User: What surface does this antibody Fv cover on its target, a BetI family transcriptional regulator from Actinoplanes?

Target: MTTSPTPPRRRDAARTRQLLLDVARRRFATAGYAETTVRHIADEAGVNVALISRYFVNKEGLFEAALKAGFAELRATAGDVTPGEVPETIAHQVIGQSTGAGPSNSLLLILRSSGDERADQIRLRFLHLFAEKLAKAALLQGGDPDILRAQILLSTAIGLTLMRAAHLEPLASASAEDLIAPIREIVEVLIKKNHS

Starting design: VH: QVELVQSGAEVKKPGESLKISCKGSGYTFTDHYIGWVRQAPGKGLEWMGIIDPDDSDTSYSPSFQGQVTISADKSISTAYLQWSSLKASDTAMYYCARGLSISDPWNFDYWGQGTLVTVSS VL: DIALTQPASVSGSPGQSITISCTGTSSDVGRYNSFSWYQQHPGKAPKLMIYEVNKRPSGVSNRFSGSKSGNTASLTISGLQAEDEADYYCSSSDLPKRRNVFGGGTKLTVL

Co-folded model of the target and the binder:
């Protein structure tokens, strides 16, 4: 028995950081930023609150990490998607984010008003970064990105997800195959042609 | 402690290739963008571009688009700036810098020590 | 395209307050509202002093403050000290184009 793939201290720290992040994402999504304290998160995770300062600096840093993880779940990255794959990616995201009872925690994090100006500014900065990545993916073949058109496309994907989660038929029962062609028509109108 | 350590000074001839490095430590490398900034001798700061090391998403200043390549290897917490064919006008100090927060790649809170690149025949 | 104009130099005596200006040439700069200030001593890397117009990073003296009026950002240094003698650069972002721009820099001399 000679296997020692990872030092116990480093593996334990990474696991603890991830536990804190998972708890934070759920609490921020369900109770909101203003109602959640770093002590609430540390207590639920069963760890010392000082570890939040160590891994995330403060509540804002933890919220930023939670938002980043939520956007990663939405899986819209410029490096991973060709322009032809955008409709398929949206259709699969819409289905994946609307299974279960209501909007995912990732969507709640992104959309939920916090009542806190600083947290709302952080959320807005992430929405800008996400829309920029989407714009770059849609225009991989050059030209200036049209950020407004990308924001409209993002809003369409989010709206489809929310209305599907609200059980609006026939949208809620549509397969990915059913969604791809209509979504492609929307994508082509928004990003394939410059409508100056 | 947060630290960005850059590779050492380089003396090159026009037409040669070069890849300089910036290694981050003391923080979660994939949680912050890395930017590159040029400063020609006696001149001001020039923003070159940024990279998200988590997914390699890059953005370049128009002046540097197609002139350099910014890349990162998150497995070793290192970002790179690369030229395929150096010019004498590339003689400058090159800084890497870390984005202020996960959501703010535009303000640089920690800077590397700089890598002086000298290109002369 | 955004560009930032700074005076080439400013000077002041110890104990005085001085202000360095940074003027954008486009209304987009004011709309995105992301001015920052960096201090650079000779032979050293820049240091972030102010971000988001008026916010100070941890460890930056409260003698440094920032403000904005229209397309003009200002860095104010109160209680001027010899160690404040450096080059100061403003910067601003152009979020739709995912890029940043530095001003030309201002040399501060403490008399």
């Amino acid at each position: 028995m000679t296997t020692s793939p990872t030092p116990p201290r480093r593996r334990d720290a990474a696991r603890t950081r991830q536990l804190l992040l998972d708890v934070a994402r759920r609490r921020f999504a369900t109770a909101g930023y203003a109602e959640t304290t770093v002590r609430h998160i540390a207590d639920e995770a069963g760890v010392n609150v000082a570890l939040i300062s160590r891994y995330f600096v403060n509540k804002e840093g933890l919220f930023e990490a939670a938002l980043k993880a939520g956007f990663a779940e939405l899986r819209a990255t410029a490096g991973d998607v060709t322009p032809g794959e955008v409709p398929e990616t949206i259709a699969h995201q819409v289905i994946g984010q609307s299974t279960g009872a209501g909007p995912s925690n990732s969507l709640l994090l992104i959309l939920r008003s916090s009542g806190d100006e600083r947290a709302d500014q952080i959320r807005l900065r992430f929405l800008h970064l996400f829309a920029e990545k989407l714009a770059k993916a849609a225009l991989l073949q050059g030209g200036d990105p049209d950020i407004l058109r990308a924001q409209i496309l993002l809003s369409t994907a989010i709206g489809l997800t929310l209305m599907r989660a609200a059980h609006l038929e026939p949208l809620a029962s549509a397969s990915a195959e059913d969604l791809i062609a209509p979504i492609r028509e929307i994508v082509e109108v928004l990003i394939k042609k410059n409508h100056s | 402690q947060v630290e960005l350590v850059q590779s050492g000074a380089e003396v090159k001839k026009p037409g040669e290739s070069l890849k300089i490095s910036c290694k981050g430590s003391g923080y979660t490398f994939t949680d912050h963008y890395i930017g590159w900034v040029r400063q020609a001798p006696g001149k001001g700061l020039e923003w070159m571009g940024i990279i998200d090391p988590d997914d390699s998403d890059t953005s370049y200043s128009p002046s540097f688009q197609g002139q350099v390549t910014i890349s990162a290897d998150k497995s070793i917490s290192t970002a790179y700036l690369q030229w395929s064919s150096l010019k004498a006008s590339d003689t400058a100090m090159y800084y890497c810098a870390r984005g202020l927060s996960i959501s703010d790649p535009w303000n640089f809170d920690y800077w590397g020590q700089g890598t002086l690149v000298t290109v002369s025949s | 395209d955004i560009a930032l104009t700074q005076p080439a130099s400013v000077s002041g005596s110890p104990g005085q307050s001085i202000t360095i200006s940074c003027t954008g040439t486009s209304s987009d700069v004011g709309r995105y509202n992301s001015f920052s200030w960096y201090q650079q001593h000779p032979g050293k890397a820049p240091k972030l002093m102010i971000y988001e117009v008026n916010k100070r990073p941890s460890g930056v003296s409260n003698r440094f403050s920032g403000s904005k009026s229209g397309n003009t950002a200002s860095l104010t240094i109160s209680g001027l000290q010899a160690e404040d003698e450096a080059d100061y650069y403003c910067s601003s972002s152009d979020l739709p184009k995912r890029r940043n721009v530095f001003g030309g820099g201002t040399k501060l001399t403490v008399l």

Expert: It covers a mostly helical surface, where charged residues such as E64, K68, R125, E132, K133 and K136 accompany the hydrophobic F126 and L129. All structures and changes in binding described here are computed rather than measured. Binder residues carry HC for the heavy chain or LC for the light chain, while target residues have no prefix. Numbering runs sequentially along each chain, without an antibody scheme.

User: What does HC P105G, in CDR-H3, do to the starting design?

Expert: The modelled interface deteriorates. The proline rests against L129, and the glycine variant cannot be placed reliably. Removing the ring probably costs both a hydrophobic contact and some loop rigidity. The starting design remains the incumbent, the best so far and the base for the next mutation.

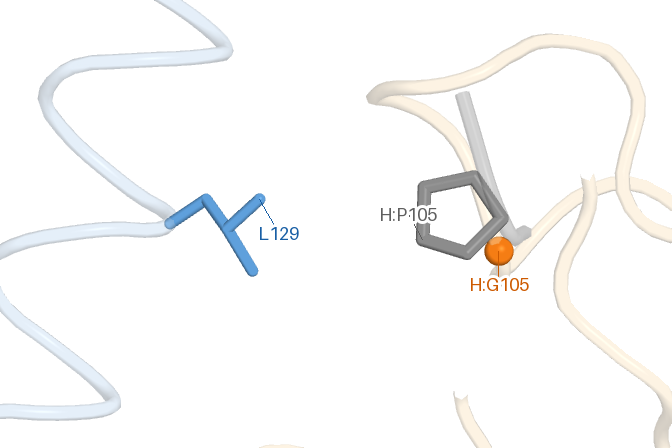
HC P105G beside target L129, with the old side chain in gray, the new one in orange and the target in blue. Throughout, dashed lines are the polar contacts of just the one model drawn; the text follows the consensus of the predictions, so the two can differ.

User: And HC D57R, in CDR-H2?

Expert: The calculation disfavors it, so the aspartate stays. HC D57 forms salt bridges with K133 and K136. The arginine's position is uncertain, but reversing the charge beside these lysines would be expected to turn attraction into repulsion.

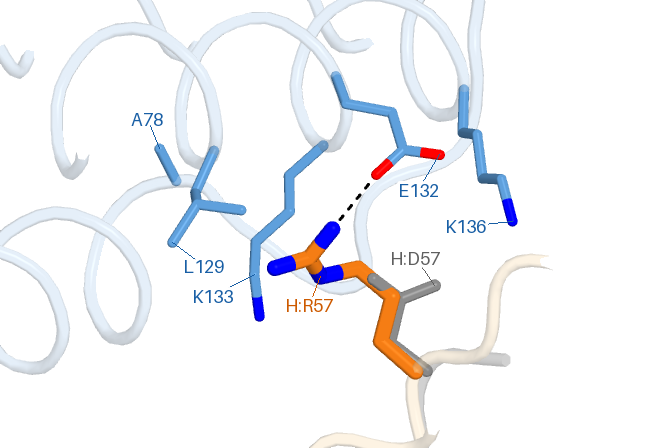
HC D57R with target L129, E132, K133 and K136.

User: How does HC I102P fare in CDR-H3?

Expert: The modelled interface improves, and this variant becomes the incumbent. Isoleucine lies against E64, A65, K68 and F126. Proline keeps only E64 and F126, and HC D54 loses its salt bridge to K68, so the contacts do not explain the gain. Proline may hold the loop in a shape that suits this surface.

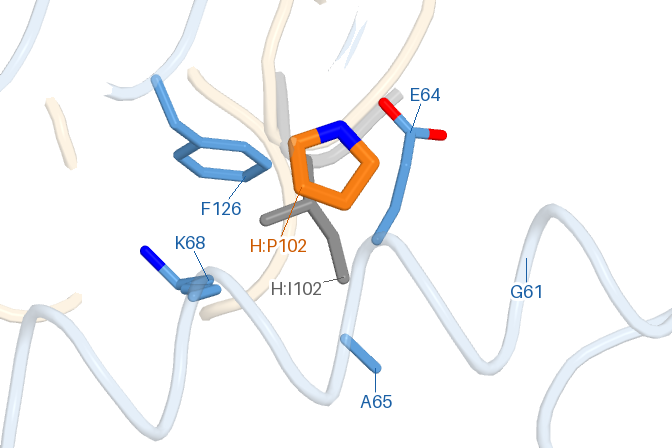
HC I102P with target E64, A65, K68 and F126.

User: What about HC D52Q, in CDR-H2?

Expert: It is disfavored by the calculation and is dropped. In the incumbent, HC D52 pairs with both K68 and K133, whereas glutamine only grazes K68. HC D54 regains its bridge to K68, but HC P102 loses contact with F126. A neutral amide seems a poor substitute for a carboxylate between lysines.

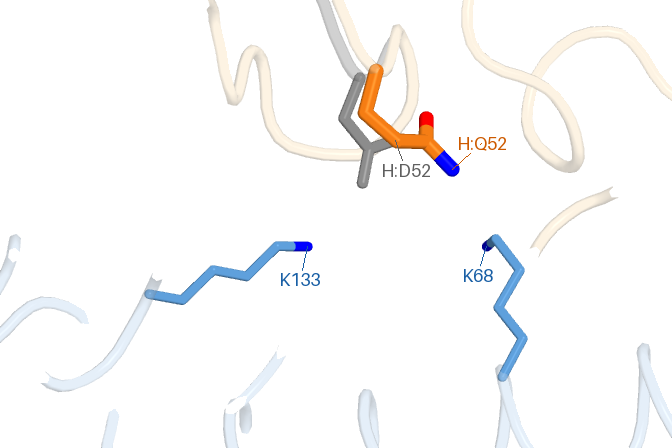
HC D52Q with target K68 and K133.

User: What happens with HC D57P?

Expert: The modelled interface deteriorates sharply, and the incumbent stands. The aspartate sits against K133 and makes salt bridges to it and K136, while the proline variant has no dependable placement. Proline removes the charge and may also distort the CDR-H2 backbone.

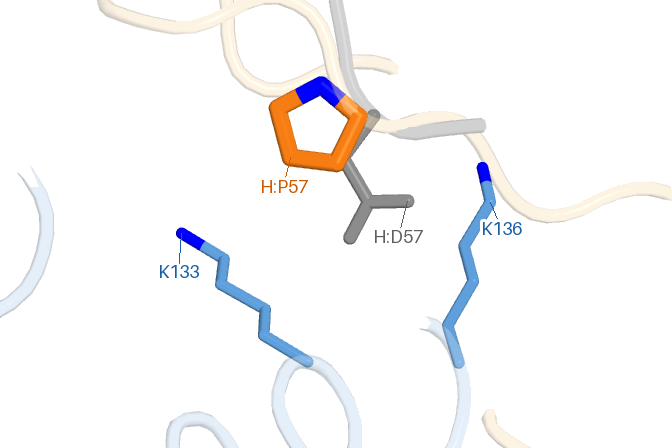
HC D57P with target K133 and K136.

User: And HC D55S, in the same loop?

Expert: This variant is strongly disfavored by the calculation. HC D55 lies along R75 and forms salt bridges with R75 and K133. The prediction leaves the serine's position unresolved, but a small neutral hydroxyl is unlikely to replace that charge pairing. The aspartate is retained.

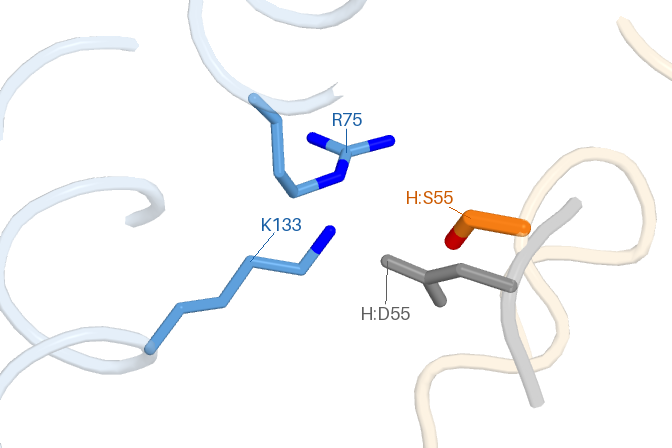
HC D55S with target R75 and K133.

User: How does HC T58Q, also in CDR-H2, compare?

Expert: The modelled interface is essentially unchanged, so the incumbent keeps threonine. Both residues hydrogen-bond to K136 through the backbone, which probably explains why this exchange of side chains matters little.

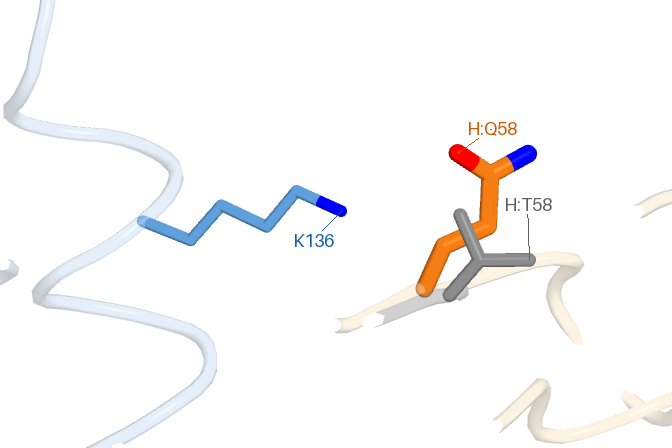
HC T58Q with target K136.

User: What does LC K97H do in CDR-L3?

Expert: The calculation has no real preference, and the mutation is not carried forward. Histidine rests against D144 much as lysine does. Elsewhere HC D55 loses its close packing with R75, at no evident cost. The lysine makes no salt bridge to D144, so its charge may contribute little.

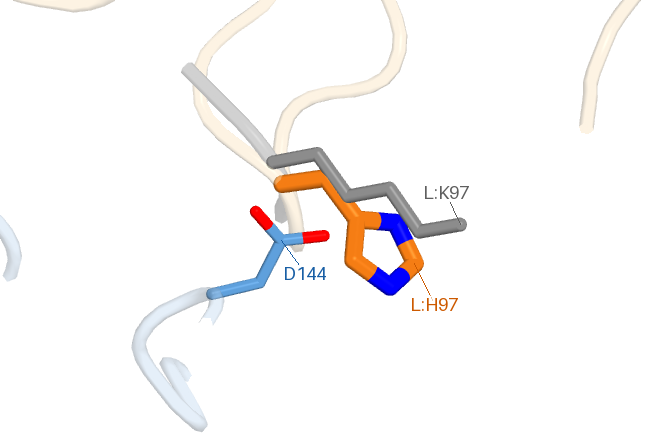
LC K97H with target D144.

User: What about HC D52Y?

Expert: The modelled interface deteriorates, leaving the incumbent in place. Tyrosine merely brushes K68 and K133, where aspartate forms salt bridges with both. HC D31 picks up a bridge to K68 and LC K97 loses contact with D144. The aromatic ring apparently cannot make up for the missing charge.

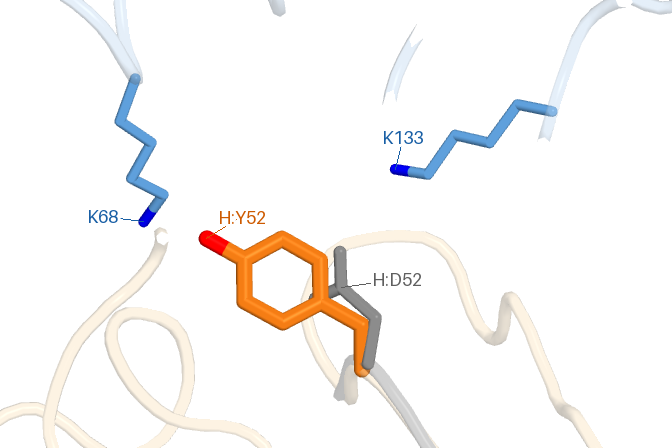
HC D52Y with target K68 and K133.

User: How does HC S101G fare in CDR-H3?

Expert: It is disfavored by the calculation and set aside. Serine hydrogen-bonds to E64, which glycine hardly reaches, and the contact between LC K97 and D144 also goes. Losing the hydroxyl is the likely cost, perhaps along with a looser loop.

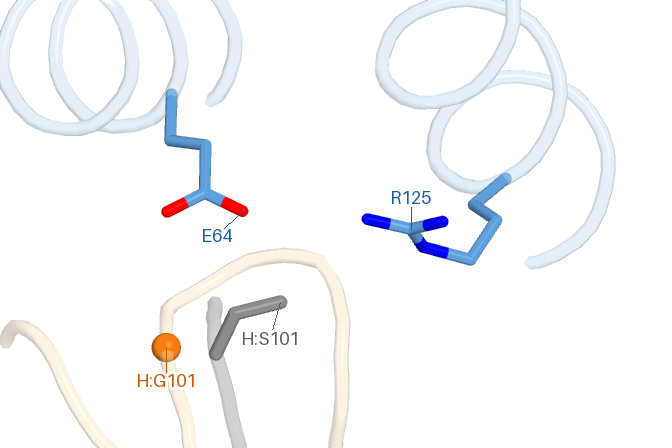
HC S101G with target E64 and R125.

User: And HC S101Y?

Expert: Here too the modelled interface deteriorates, so the incumbent holds. No trustworthy arrangement emerges for tyrosine. It has a hydroxyl, but at the far end of a bulky ring, which probably cannot reproduce serine's hydrogen bond to E64.

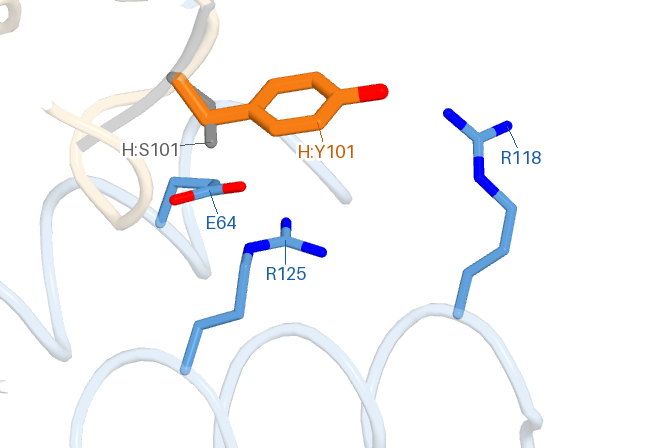
HC S101Y with target E64, R118 and R125.

User: What comes of HC D57E?

Expert: The calculation disfavors it, and aspartate stays. Glutamate keeps the salt bridge to K136 and still touches K133, but no longer pairs with its charge. HC D55 also loses its packing against R75. The extra methylene seems to misplace the carboxylate, suggesting that reach matters as well as charge.

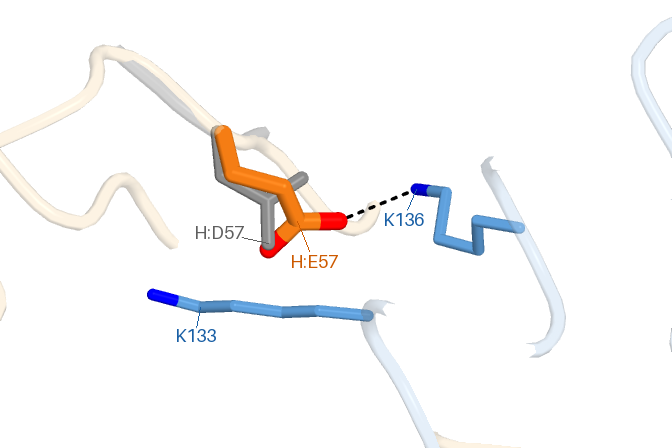
HC D57E with target K133 and K136.

User: What about HC S103T, in CDR-H3?

Expert: With this mutation the modelled interface deteriorates, and it is not kept. Serine hydrogen-bonds to E64 and R125, adds a backbone hydrogen bond to E64, and nestles against F126. Threonine cannot be positioned with confidence. Its added methyl group may crowd this closely fitted site.

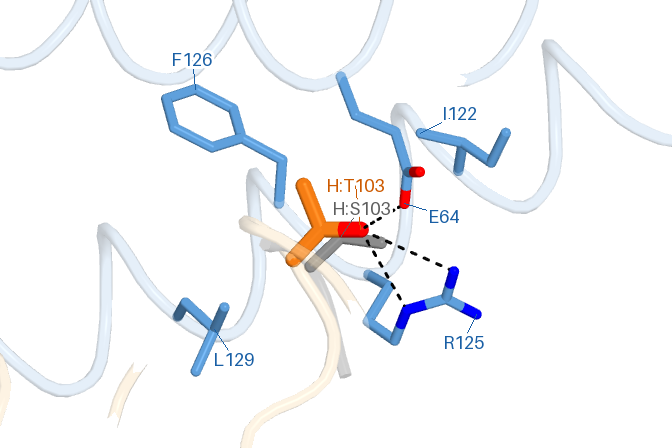
HC S103T with target E64, I122, R125, F126 and L129.

User: And HC S101T?

Expert: This variant is favored by the calculation and becomes the incumbent, now HC I102P/S101T. Threonine keeps serine's hydrogen bond to E64, while LC K97 loses its contact with D144, so the contacts offer no clear cause. The branched side chain may steady the loop while keeping a hydroxyl near the backbone, which neither glycine nor tyrosine provides.

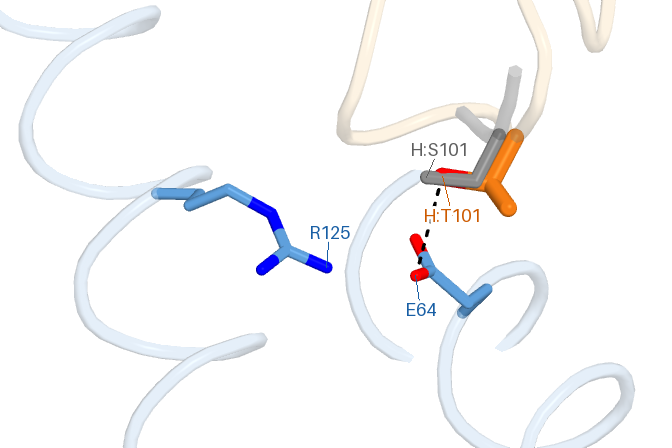
HC S101T with target E64 and R125.

User: What does LC R98F do in CDR-L3?

Expert: The modelled interface improves greatly, and the mutation joins the incumbent. Arginine touches E132 and forms a salt bridge with it, but also brings a positive charge close to K136. Phenylalanine instead settles against H128, L129, E132 and I147. Broader packing and relief of that repulsion plausibly outweigh the lost bridge.

The heavy chain's contacts shift too. HC S59 gains a hydrogen bond to E132, and HC D57 trades packing against K133 for a salt bridge, though it now lies near the like charge of E132.

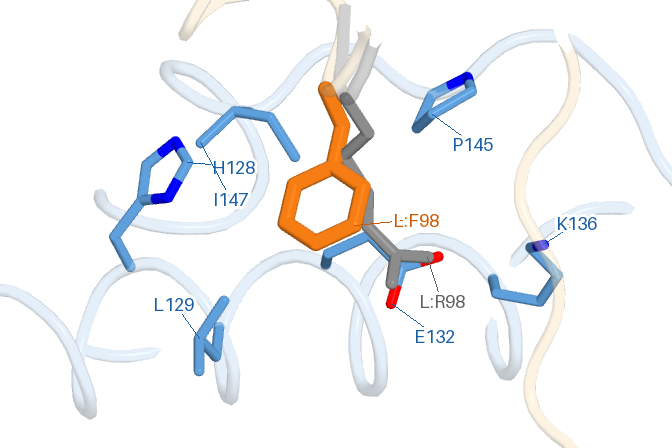
LC R98F with target H128, L129, E132, K136 and I147.

User: How does HC D31Y, in CDR-H1, compare?

Expert: The modelled interface holds about level, so the incumbent keeps aspartate. Its salt bridge to R17 gives way to tyrosine lying against A65 and K68. The two kinds of contact appear to be worth roughly the same here.

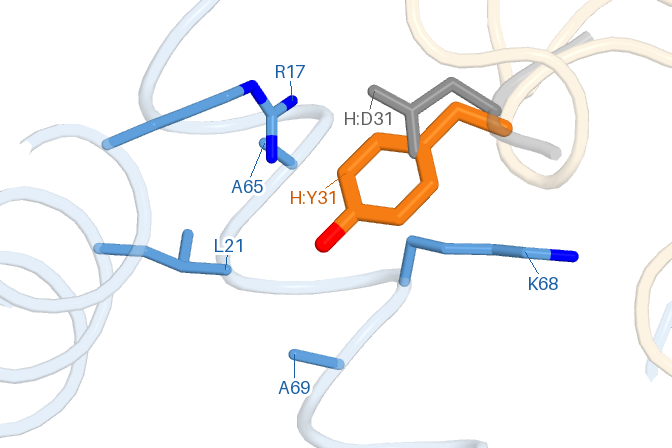
HC D31Y with target R17, A65 and K68.

User: And HC D52W?

Expert: The calculation disfavors it heavily, and the incumbent is unchanged. Tryptophan leans on K68 but gives up the salt bridges to K68 and K133. Although HC D31 gains a bridge to K68, HC T28 loses its hydrogen bond and packing with R17, and HC S59 loses its hydrogen bond to E132. Beyond removing the charge, the large ring probably disturbs the surrounding fit.

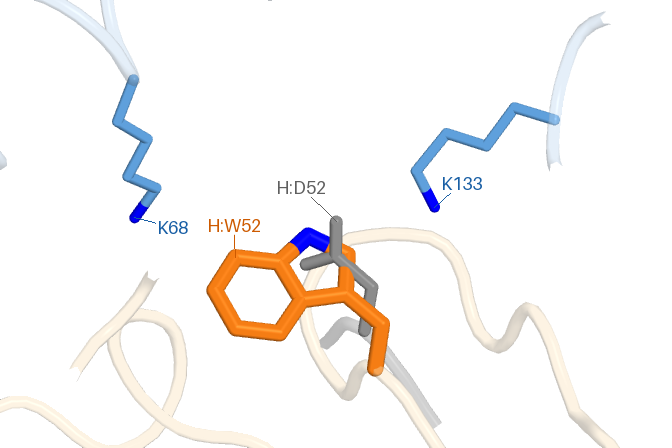
HC D52W with target K68 and K133.

User: Which design ranks highest overall?

Expert: The variant carrying HC S101T/I102P and LC R98F does. The calculation favors it over the start by a wide margin, and its interface is predicted with confidence.

Final design: VH: QVELVQSGAEVKKPGESLKISCKGSGYTFTDHYIGWVRQAPGKGLEWMGIIDPDDSDTSYSPSFQGQVTISADKSISTAYLQWSSLKASDTAMYYCARGLTPSDPWNFDYWGQGTLVTVSS VL: DIALTQPASVSGSPGQSITISCTGTSSDVGRYNSFSWYQQHPGKAPKLMIYEVNKRPSGVSNRFSGSKSGNTASLTISGLQAEDEADYYCSSSDLPKFRNVFGGGTKLTVL

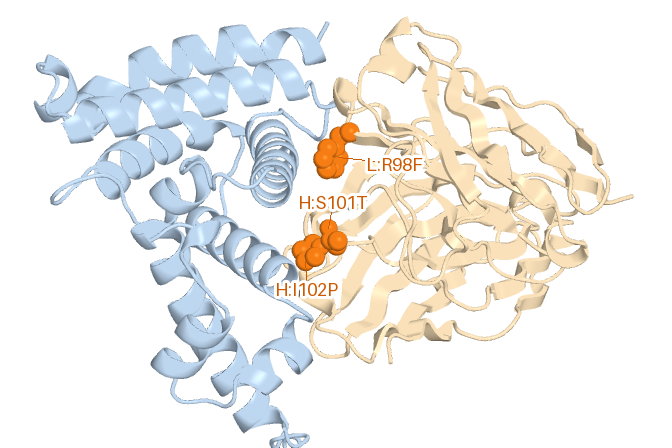
The whole final complex, with the target in pale blue, the binder in pale orange and the side chains that differ from the start as orange spheres.

User: What does this target want from a binder?

Expert: The predictions favor short acidic side chains in CDR-H2, facing the target's basic patch. HC D52 pairs with K68 and K133, HC D55 with R75 and K133, and HC D57 with K133 and K136.

In CDR-H3 they favor compact residues: threonine at HC 101 and serine at HC 103 to hydrogen-bond with E64, and prolines at HC 102 and HC 105 against F126 and L129. At LC 98 they prefer an uncharged aromatic ring, spanning H128, L129, E132 and I147, to arginine. HC 31, HC 58 and LC 97 each tolerate the one substitution examined.

The predictions argue against replacing the aspartates at HC 52, 55 and 57, with even glutamate falling short at HC 57. They also disfavor glycine at HC 101 or HC 105, a large ring at HC 101, and as little as an extra methyl group at HC 103.